# Mutating a nanobody against a DUF3240 domain-containing protein

The target was a DUF3240 domain-containing protein from Alteromonadales.

Target sequence: MFSSSLVFTFIVPKKHKDDVIDQLMLSDIASGFNIFPIMGYSKKHSAFSLEEQVRGYKDMLKFEVVIEQCELEKLKEELKLLFTTIKIRYWTTTITETGHL

Starting nanobody, numbered sequentially along the chain: EVQLLESGGGEVQPGGSLRLSCAASGFTLSDPLMSWYRQAPGKQREWVSHIFRFGIVYYAESVKGRFTISRDNAKNTLYLQMSSLRAEDTAVYYCARFIRGIDSAEWVWGQGTLVTVKP

All structures and binding effects described here came from computation rather than experiment.

## F52→Y + R100→Y

Predicted affinity decreased with F52→Y in the nanobody's CDR2 and R100→Y in its CDR3. The first mutation added a hydroxyl to an aromatic ring, and the second traded a positive charge for a ring. Neither this variant nor the starting design had a reliable binding pose, so contacts could not explain the difference. The starting design remained the baseline.

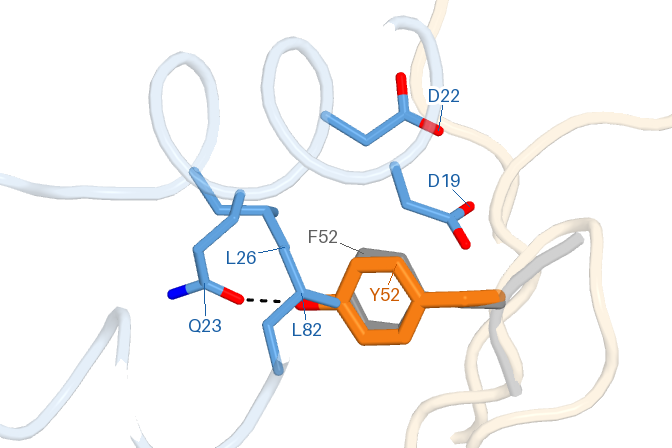
F52→Y near target D19, D22, Q23, L26 and L82, with the old side chain in gray, the new one in orange and target residues in blue. These views use one predicted model apiece and draw its polar contacts as dashes; some don't hold up in repeat predictions, and the text doesn't count them.

## R100→Y + D103→E

The CDR3 pair R100→Y + D103→E was expected to hurt binding. It removed a positive charge and lengthened an acidic side chain by one carbon. The nanobody's placement stayed uncertain, leaving no trustworthy contacts to compare.

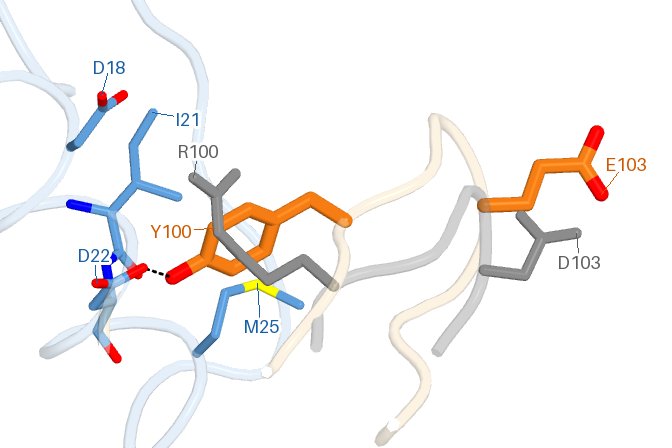
R100→Y + D103→E with target D18, I21, D22 and M25.

## I56→Y + R100→L

With I56→Y in CDR2 and R100→L in CDR3, the modelled interaction got weaker. A bulkier ring at 56 and a purely hydrophobic side chain at 100 did not produce a well-defined complex, and the cause of the decline was unclear.

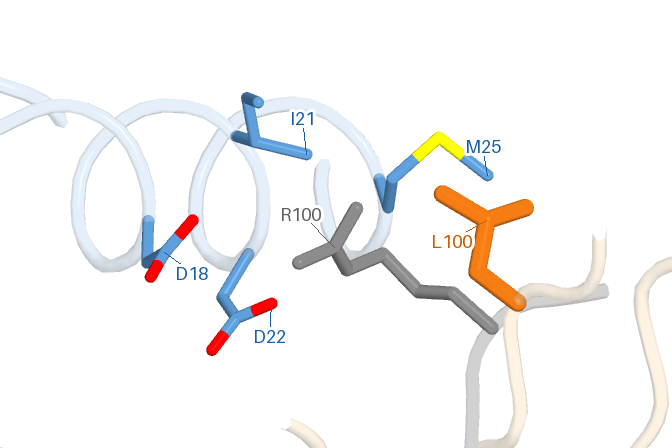
R100→L with target D18, I21, D22 and M25.

## F52→N + R100→A

Combining F52→N with R100→A lowered predicted affinity. Both mutations shrank large side chains, leaving a polar amide in CDR2 and a methyl group in CDR3. That may have left less surface to bury, although there was no dependable pose in which to check.

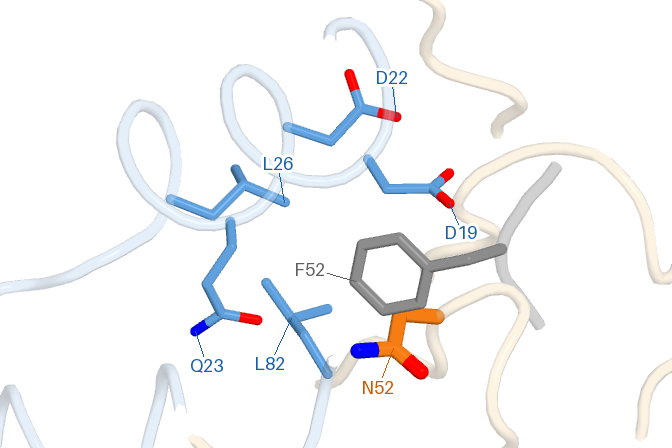
F52→N with target D19, D22, Q23, L26 and L82.

## F52→N + R100→Q

F52→N + R100→Q was also expected to hurt. Glutamine kept more of arginine's length and hydrogen-bonding ability than alanine had, but the binding mode remained unresolved.

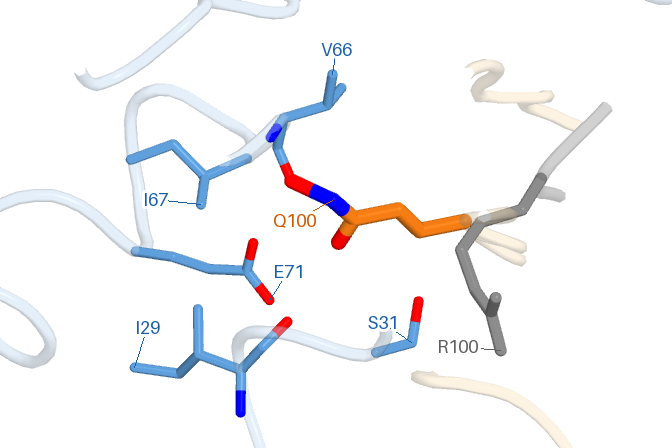
R100→Q, with the old binder overlaid on the new pose, near target I29, S31, V66, I67 and E71.

## F52→I + R53→K

The adjacent CDR2 mutations F52→I + R53→K weakened the modelled interaction. They preserved hydrophobicity at 52 and positive charge at 53 while changing both shapes. No credible pose emerged to explain the result, and the starting design was still the baseline.

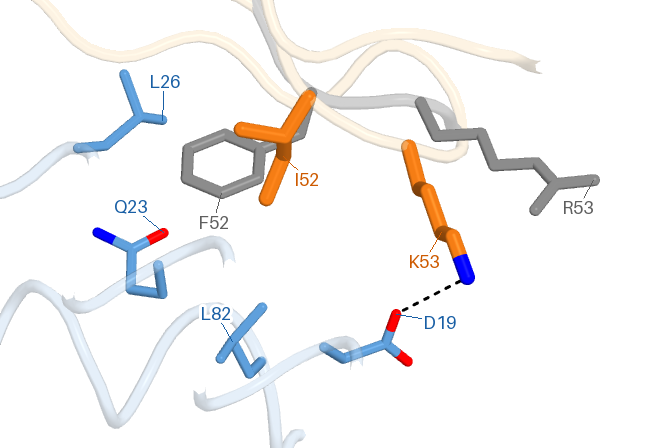
F52→I + R53→K, with the old binder overlaid on the new pose, near target D19, Q23, L26 and L82.

## F52→Y + F54→S

With F52→Y + F54→S in CDR2, predicted affinity increased greatly. The nanobody now adopted a defined pose against a helical surface of the target. Its Y52 rested against target D19 and L82 and hydrogen-bonded to target Q23. Its S54 hydrogen-bonded to target D19 through both backbone and side chain.

The chemistry appeared to suit this partly polar patch. Tyrosine kept a ring for packing while adding a hydroxyl, and serine offered the target's aspartate a small polar partner in place of a large greasy one. F52→Y had not helped when paired with R100→Y, but neither mutation here was tested alone, so the credit belonged to the pair. Both were carried forward as the new baseline.

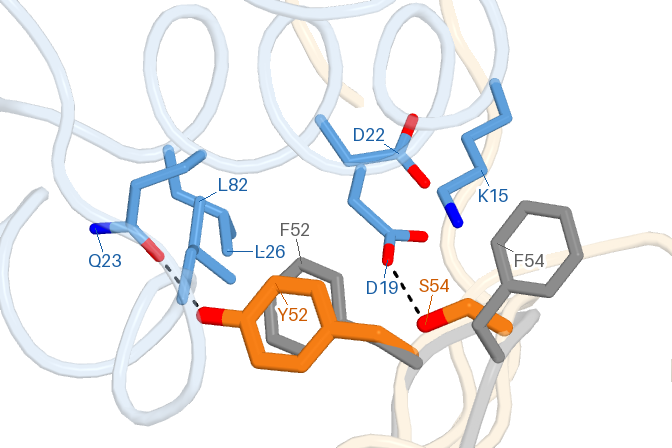
F52→Y + F54→S with target K15, D19, D22, Q23, L26 and L82.

## R100→Y + E106→G

The modelled interaction became much weaker with R100→Y + E106→G in CDR3. In the baseline, binder R100 formed salt bridges with target D18 and D22, hydrogen-bonded to the backbone of that D18 and lay against target I21. Binder E106 had no consistent contact with the target.

The variant lost the defined pose. Removing the salt bridges may have contributed, and glycine may have loosened the loop, but the two effects could not be separated.

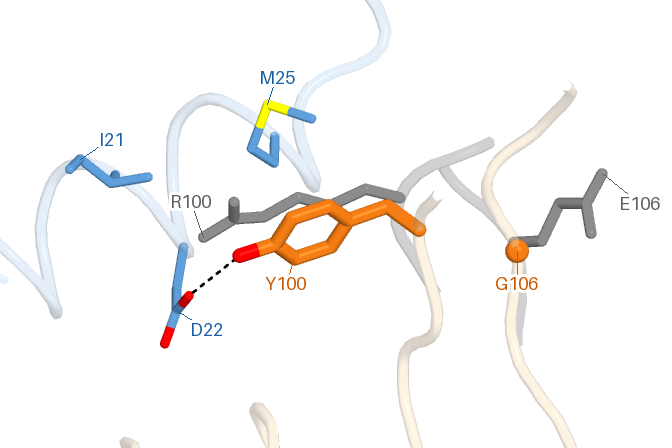
R100→Y + E106→G, with the old binder overlaid on the new pose, near target I21, D22 and M25.

## R100→Y + A105→H

R100→Y + A105→H was expected to hurt badly. Binder A105 had only grazed target M25, and histidine put a larger, more polar group there just as the arginine's salt bridges disappeared. The nanobody could no longer be placed reliably, so crowding in CDR3 was only a possible explanation.

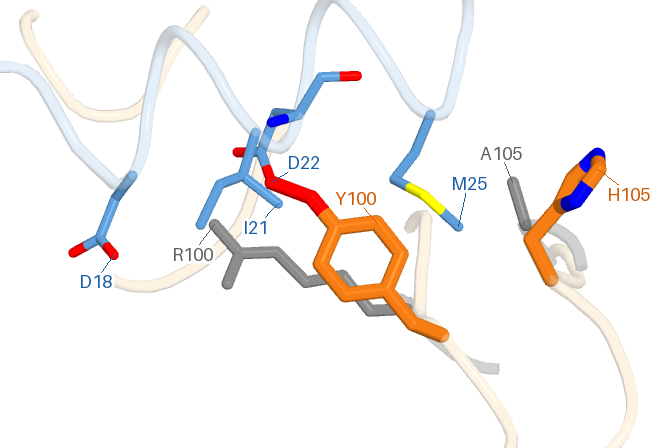
R100→Y + A105→H with target D18, I21, D22 and M25.

## L33→P + I56→L

After L33→P in CDR1 and I56→L in CDR2, predicted affinity fell steeply. Binder L33 had packed against target D22, which proline hardly reached. At binder position 56, the contact moved from target L82 to T85.

The effects spread across the interface. Binder W47 gained packing with target L81, as did binder A105 with target M25. However, binder H50 lost target L26, binder F98 lost target M25, and binder R100 lost its hydrogen bond to the target D18 backbone. This suggested a shift in how the nanobody sat, perhaps caused by proline's backbone constraint or leucine's different branching.

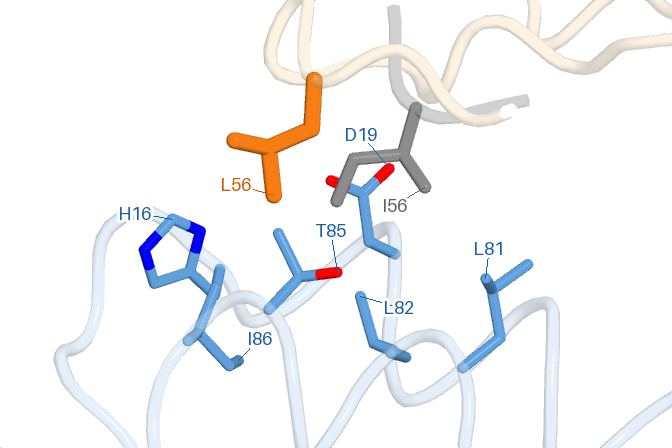
I56→L with target H16, D19, L81, L82, T85 and I86.

## F98→L + R100→Y

The CDR3 combination F98→L + R100→Y made the modelled interaction far weaker. The ring of binder F98 had spanned target D22, M25 and L26. A smaller leucine may have covered that patch poorly, while the other mutation removed the charge pairing with target D18 and D22. No convincing pose remained.

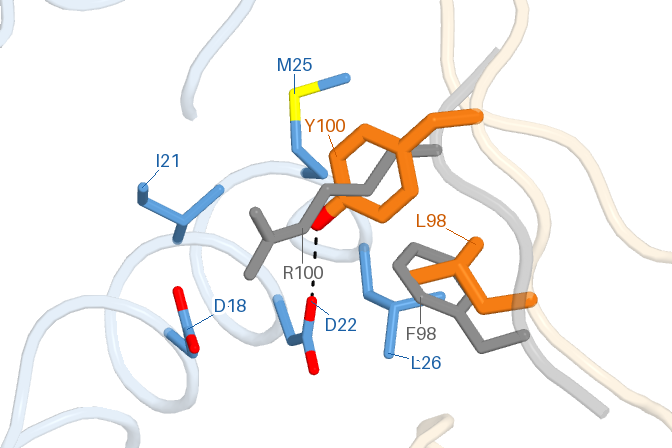
F98→L + R100→Y with target D18, I21, D22, M25 and L26.

## R53→N + S104→T

R53→N in CDR2 plus S104→T in CDR3 caused a large decrease in predicted affinity. Binder R53 had packed against target D18, made a backbone hydrogen bond to target D19 and formed a salt bridge with target D22. Binder S104 had merely brushed target M25.

Asparagine, being neutral, could not keep the salt bridge. That was a plausible reason for the pose becoming uncertain, although an effect of threonine could not be excluded.

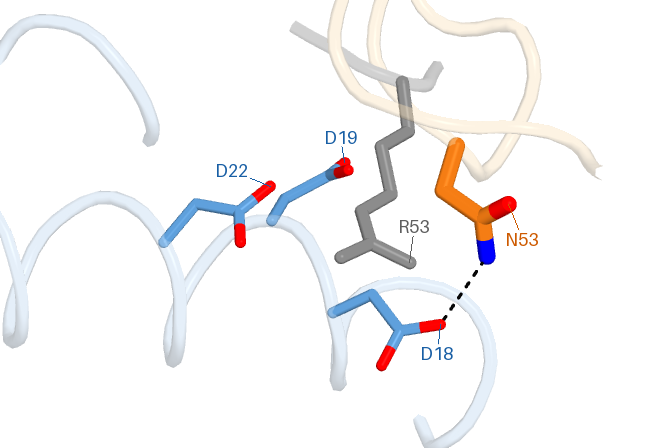
R53→N with target D18, D19 and D22.

## S54→H + A105→G

The variant S54→H + A105→G was expected to hurt a great deal. Binder S54 had been hydrogen-bonded to target D19, and a bulky histidine may not have fitted that geometry. Glycine removed the binder methyl group near target M25 and may have made CDR3 more flexible. The resulting complex was too uncertain to distinguish these possibilities.

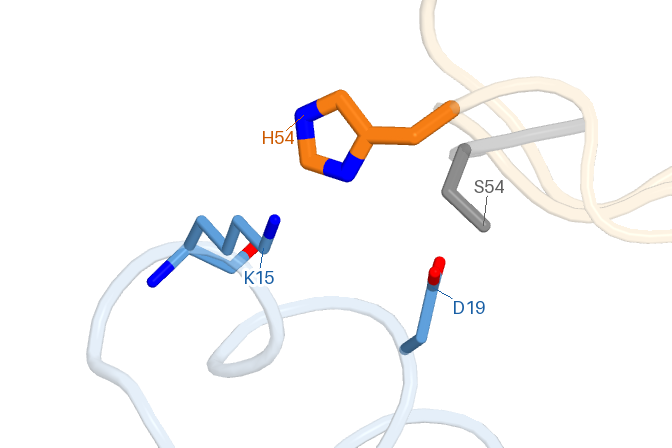
S54→H with target K15 and D19.

## Y58→A + R100→Y

With Y58→A in CDR2 and R100→Y in CDR3, the modelled interaction got stronger. Binder Y100 gave up arginine's salt bridges and its bond to the target backbone, but lay across target I21, D22 and M25 and hydrogen-bonded to D22. Binder A58 still touched target L81, and the nanobody's framework W47 now packed there too. Meanwhile, binder R53 lost its packing with target D18, and binder F98 lost its packing with target D22.

Every earlier variant containing R100→Y had fared worse than its baseline, so tyrosine could not simply be called the better residue. Trimming position 58 may have let the nanobody settle in a way that accommodated the ring at 100, but neither mutation was isolated. Both joined Y52 and S54 in the new baseline.

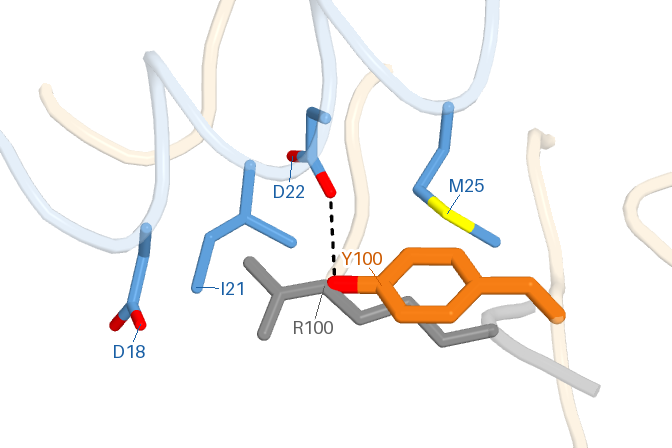
R100→Y with target D18, I21, D22 and M25.

## I56→D + A58→L

The CDR2 mutations I56→D + A58→L sharply reduced predicted affinity. Binder I56 and A58 had sat against target L82 and L81, respectively. Burying a charged aspartate against leucine was probably costly, and the larger side chain at 58 may have disturbed the nearby packing. The variant had no reliable pose to confirm either idea.

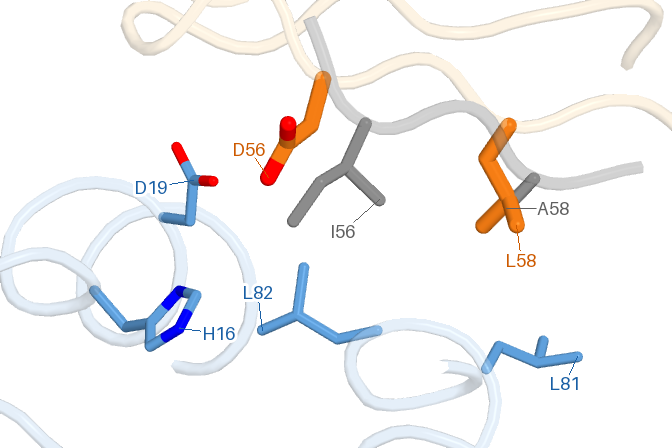
I56→D + A58→L with target H16, D19, L81 and L82.

## Y100→L + A105→T

In CDR3, Y100→L + A105→T was expected to hurt. Binder L100 still contacted target M25 but lacked tyrosine's packing with target I21 and D22 and its hydrogen bond to D22. Binder T105 packed against target M25, as A105 did in this baseline. The lost contacts pointed to position 100 as the likelier cause.

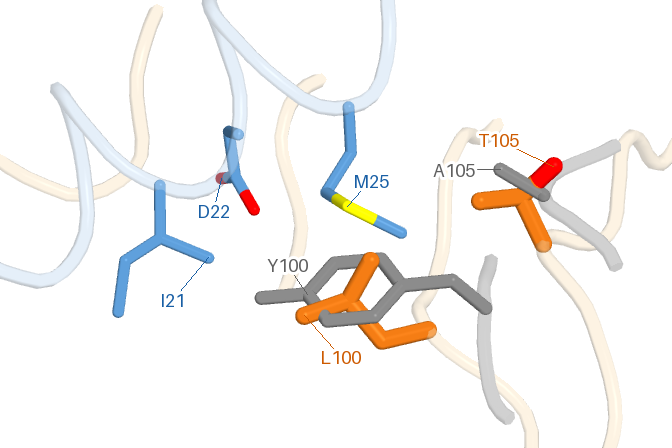
Y100→L + A105→T with target I21, D22 and M25.

## Y52→L + Y59→M

Y52→L + Y59→M, both in CDR2, left the modelled interaction much weaker. Binder Y52 had nestled against target D19, Q23 and L82 and hydrogen-bonded to Q23, whereas binder Y59 had no lasting target contact. Leucine offered neither a ring nor a hydroxyl, which may explain why the pose became undefined, though M59 could have acted indirectly. The baseline was retained.

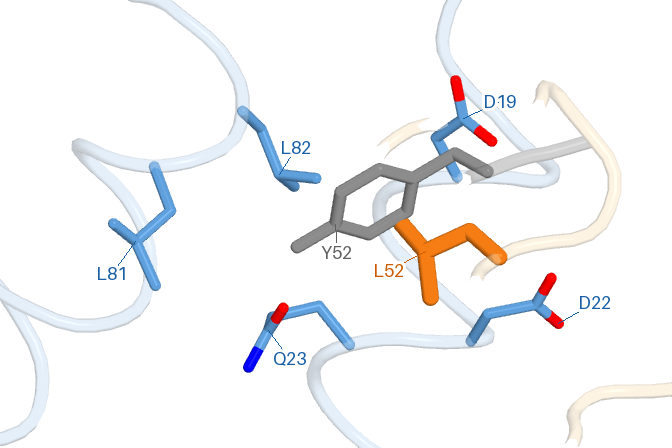
Y52→L with target D19, D22, Q23, L81 and L82.

## F52→Y + F54→S + Y58→A + R100→Y

The best design overall carried these four mutations. Its predicted affinity was far higher than that of the starting nanobody, and its interface was modelled with moderate confidence.

Final sequence: EVQLLESGGGEVQPGGSLRLSCAASGFTLSDPLMSWYRQAPGKQREWVSHIYRSGIVAYAESVKGRFTISRDNAKNTLYLQMSSLRAEDTAVYYCARFIYGIDSAEWVWGQGTLVTVKP

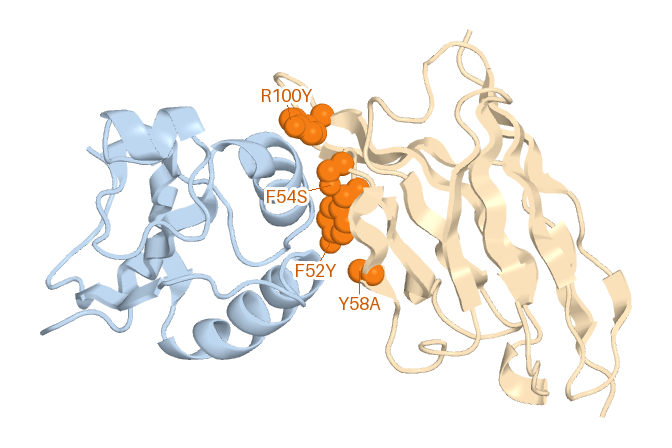
The whole final complex, with the target in pale blue, the binder in pale orange and side chains that differ from the start as orange spheres.

## What this target wanted from a binder

The predictions favored polar partners for the target's helical D19, D22 and Q23. In the binder's CDR2, that meant a hydrogen-bonding aromatic at 52, a positively charged arginine at 53 and a small hydroxyl side chain at 54. Binder L33 added packing against target D22.

They also favored covering the neighboring hydrophobic surface. Binder W47, I56 and a small A58 met target L81 and L82, while binder H50, F98, A105 and W107 covered target M25 and L26. At binder position 100, arginine supplied salt bridges and tyrosine supplied broader packing plus a hydrogen bond, but tyrosine was favored only alongside Y58→A.

The predictions argued against aliphatic replacements for the binder's rings at 52, 98 and 100, loss of charge at 53, bulk at 54, an acid at 56, proline at 33 and new glycines in CDR3. Because every variant carried two mutations, these cautions were inferences from pairs rather than rules for single positions.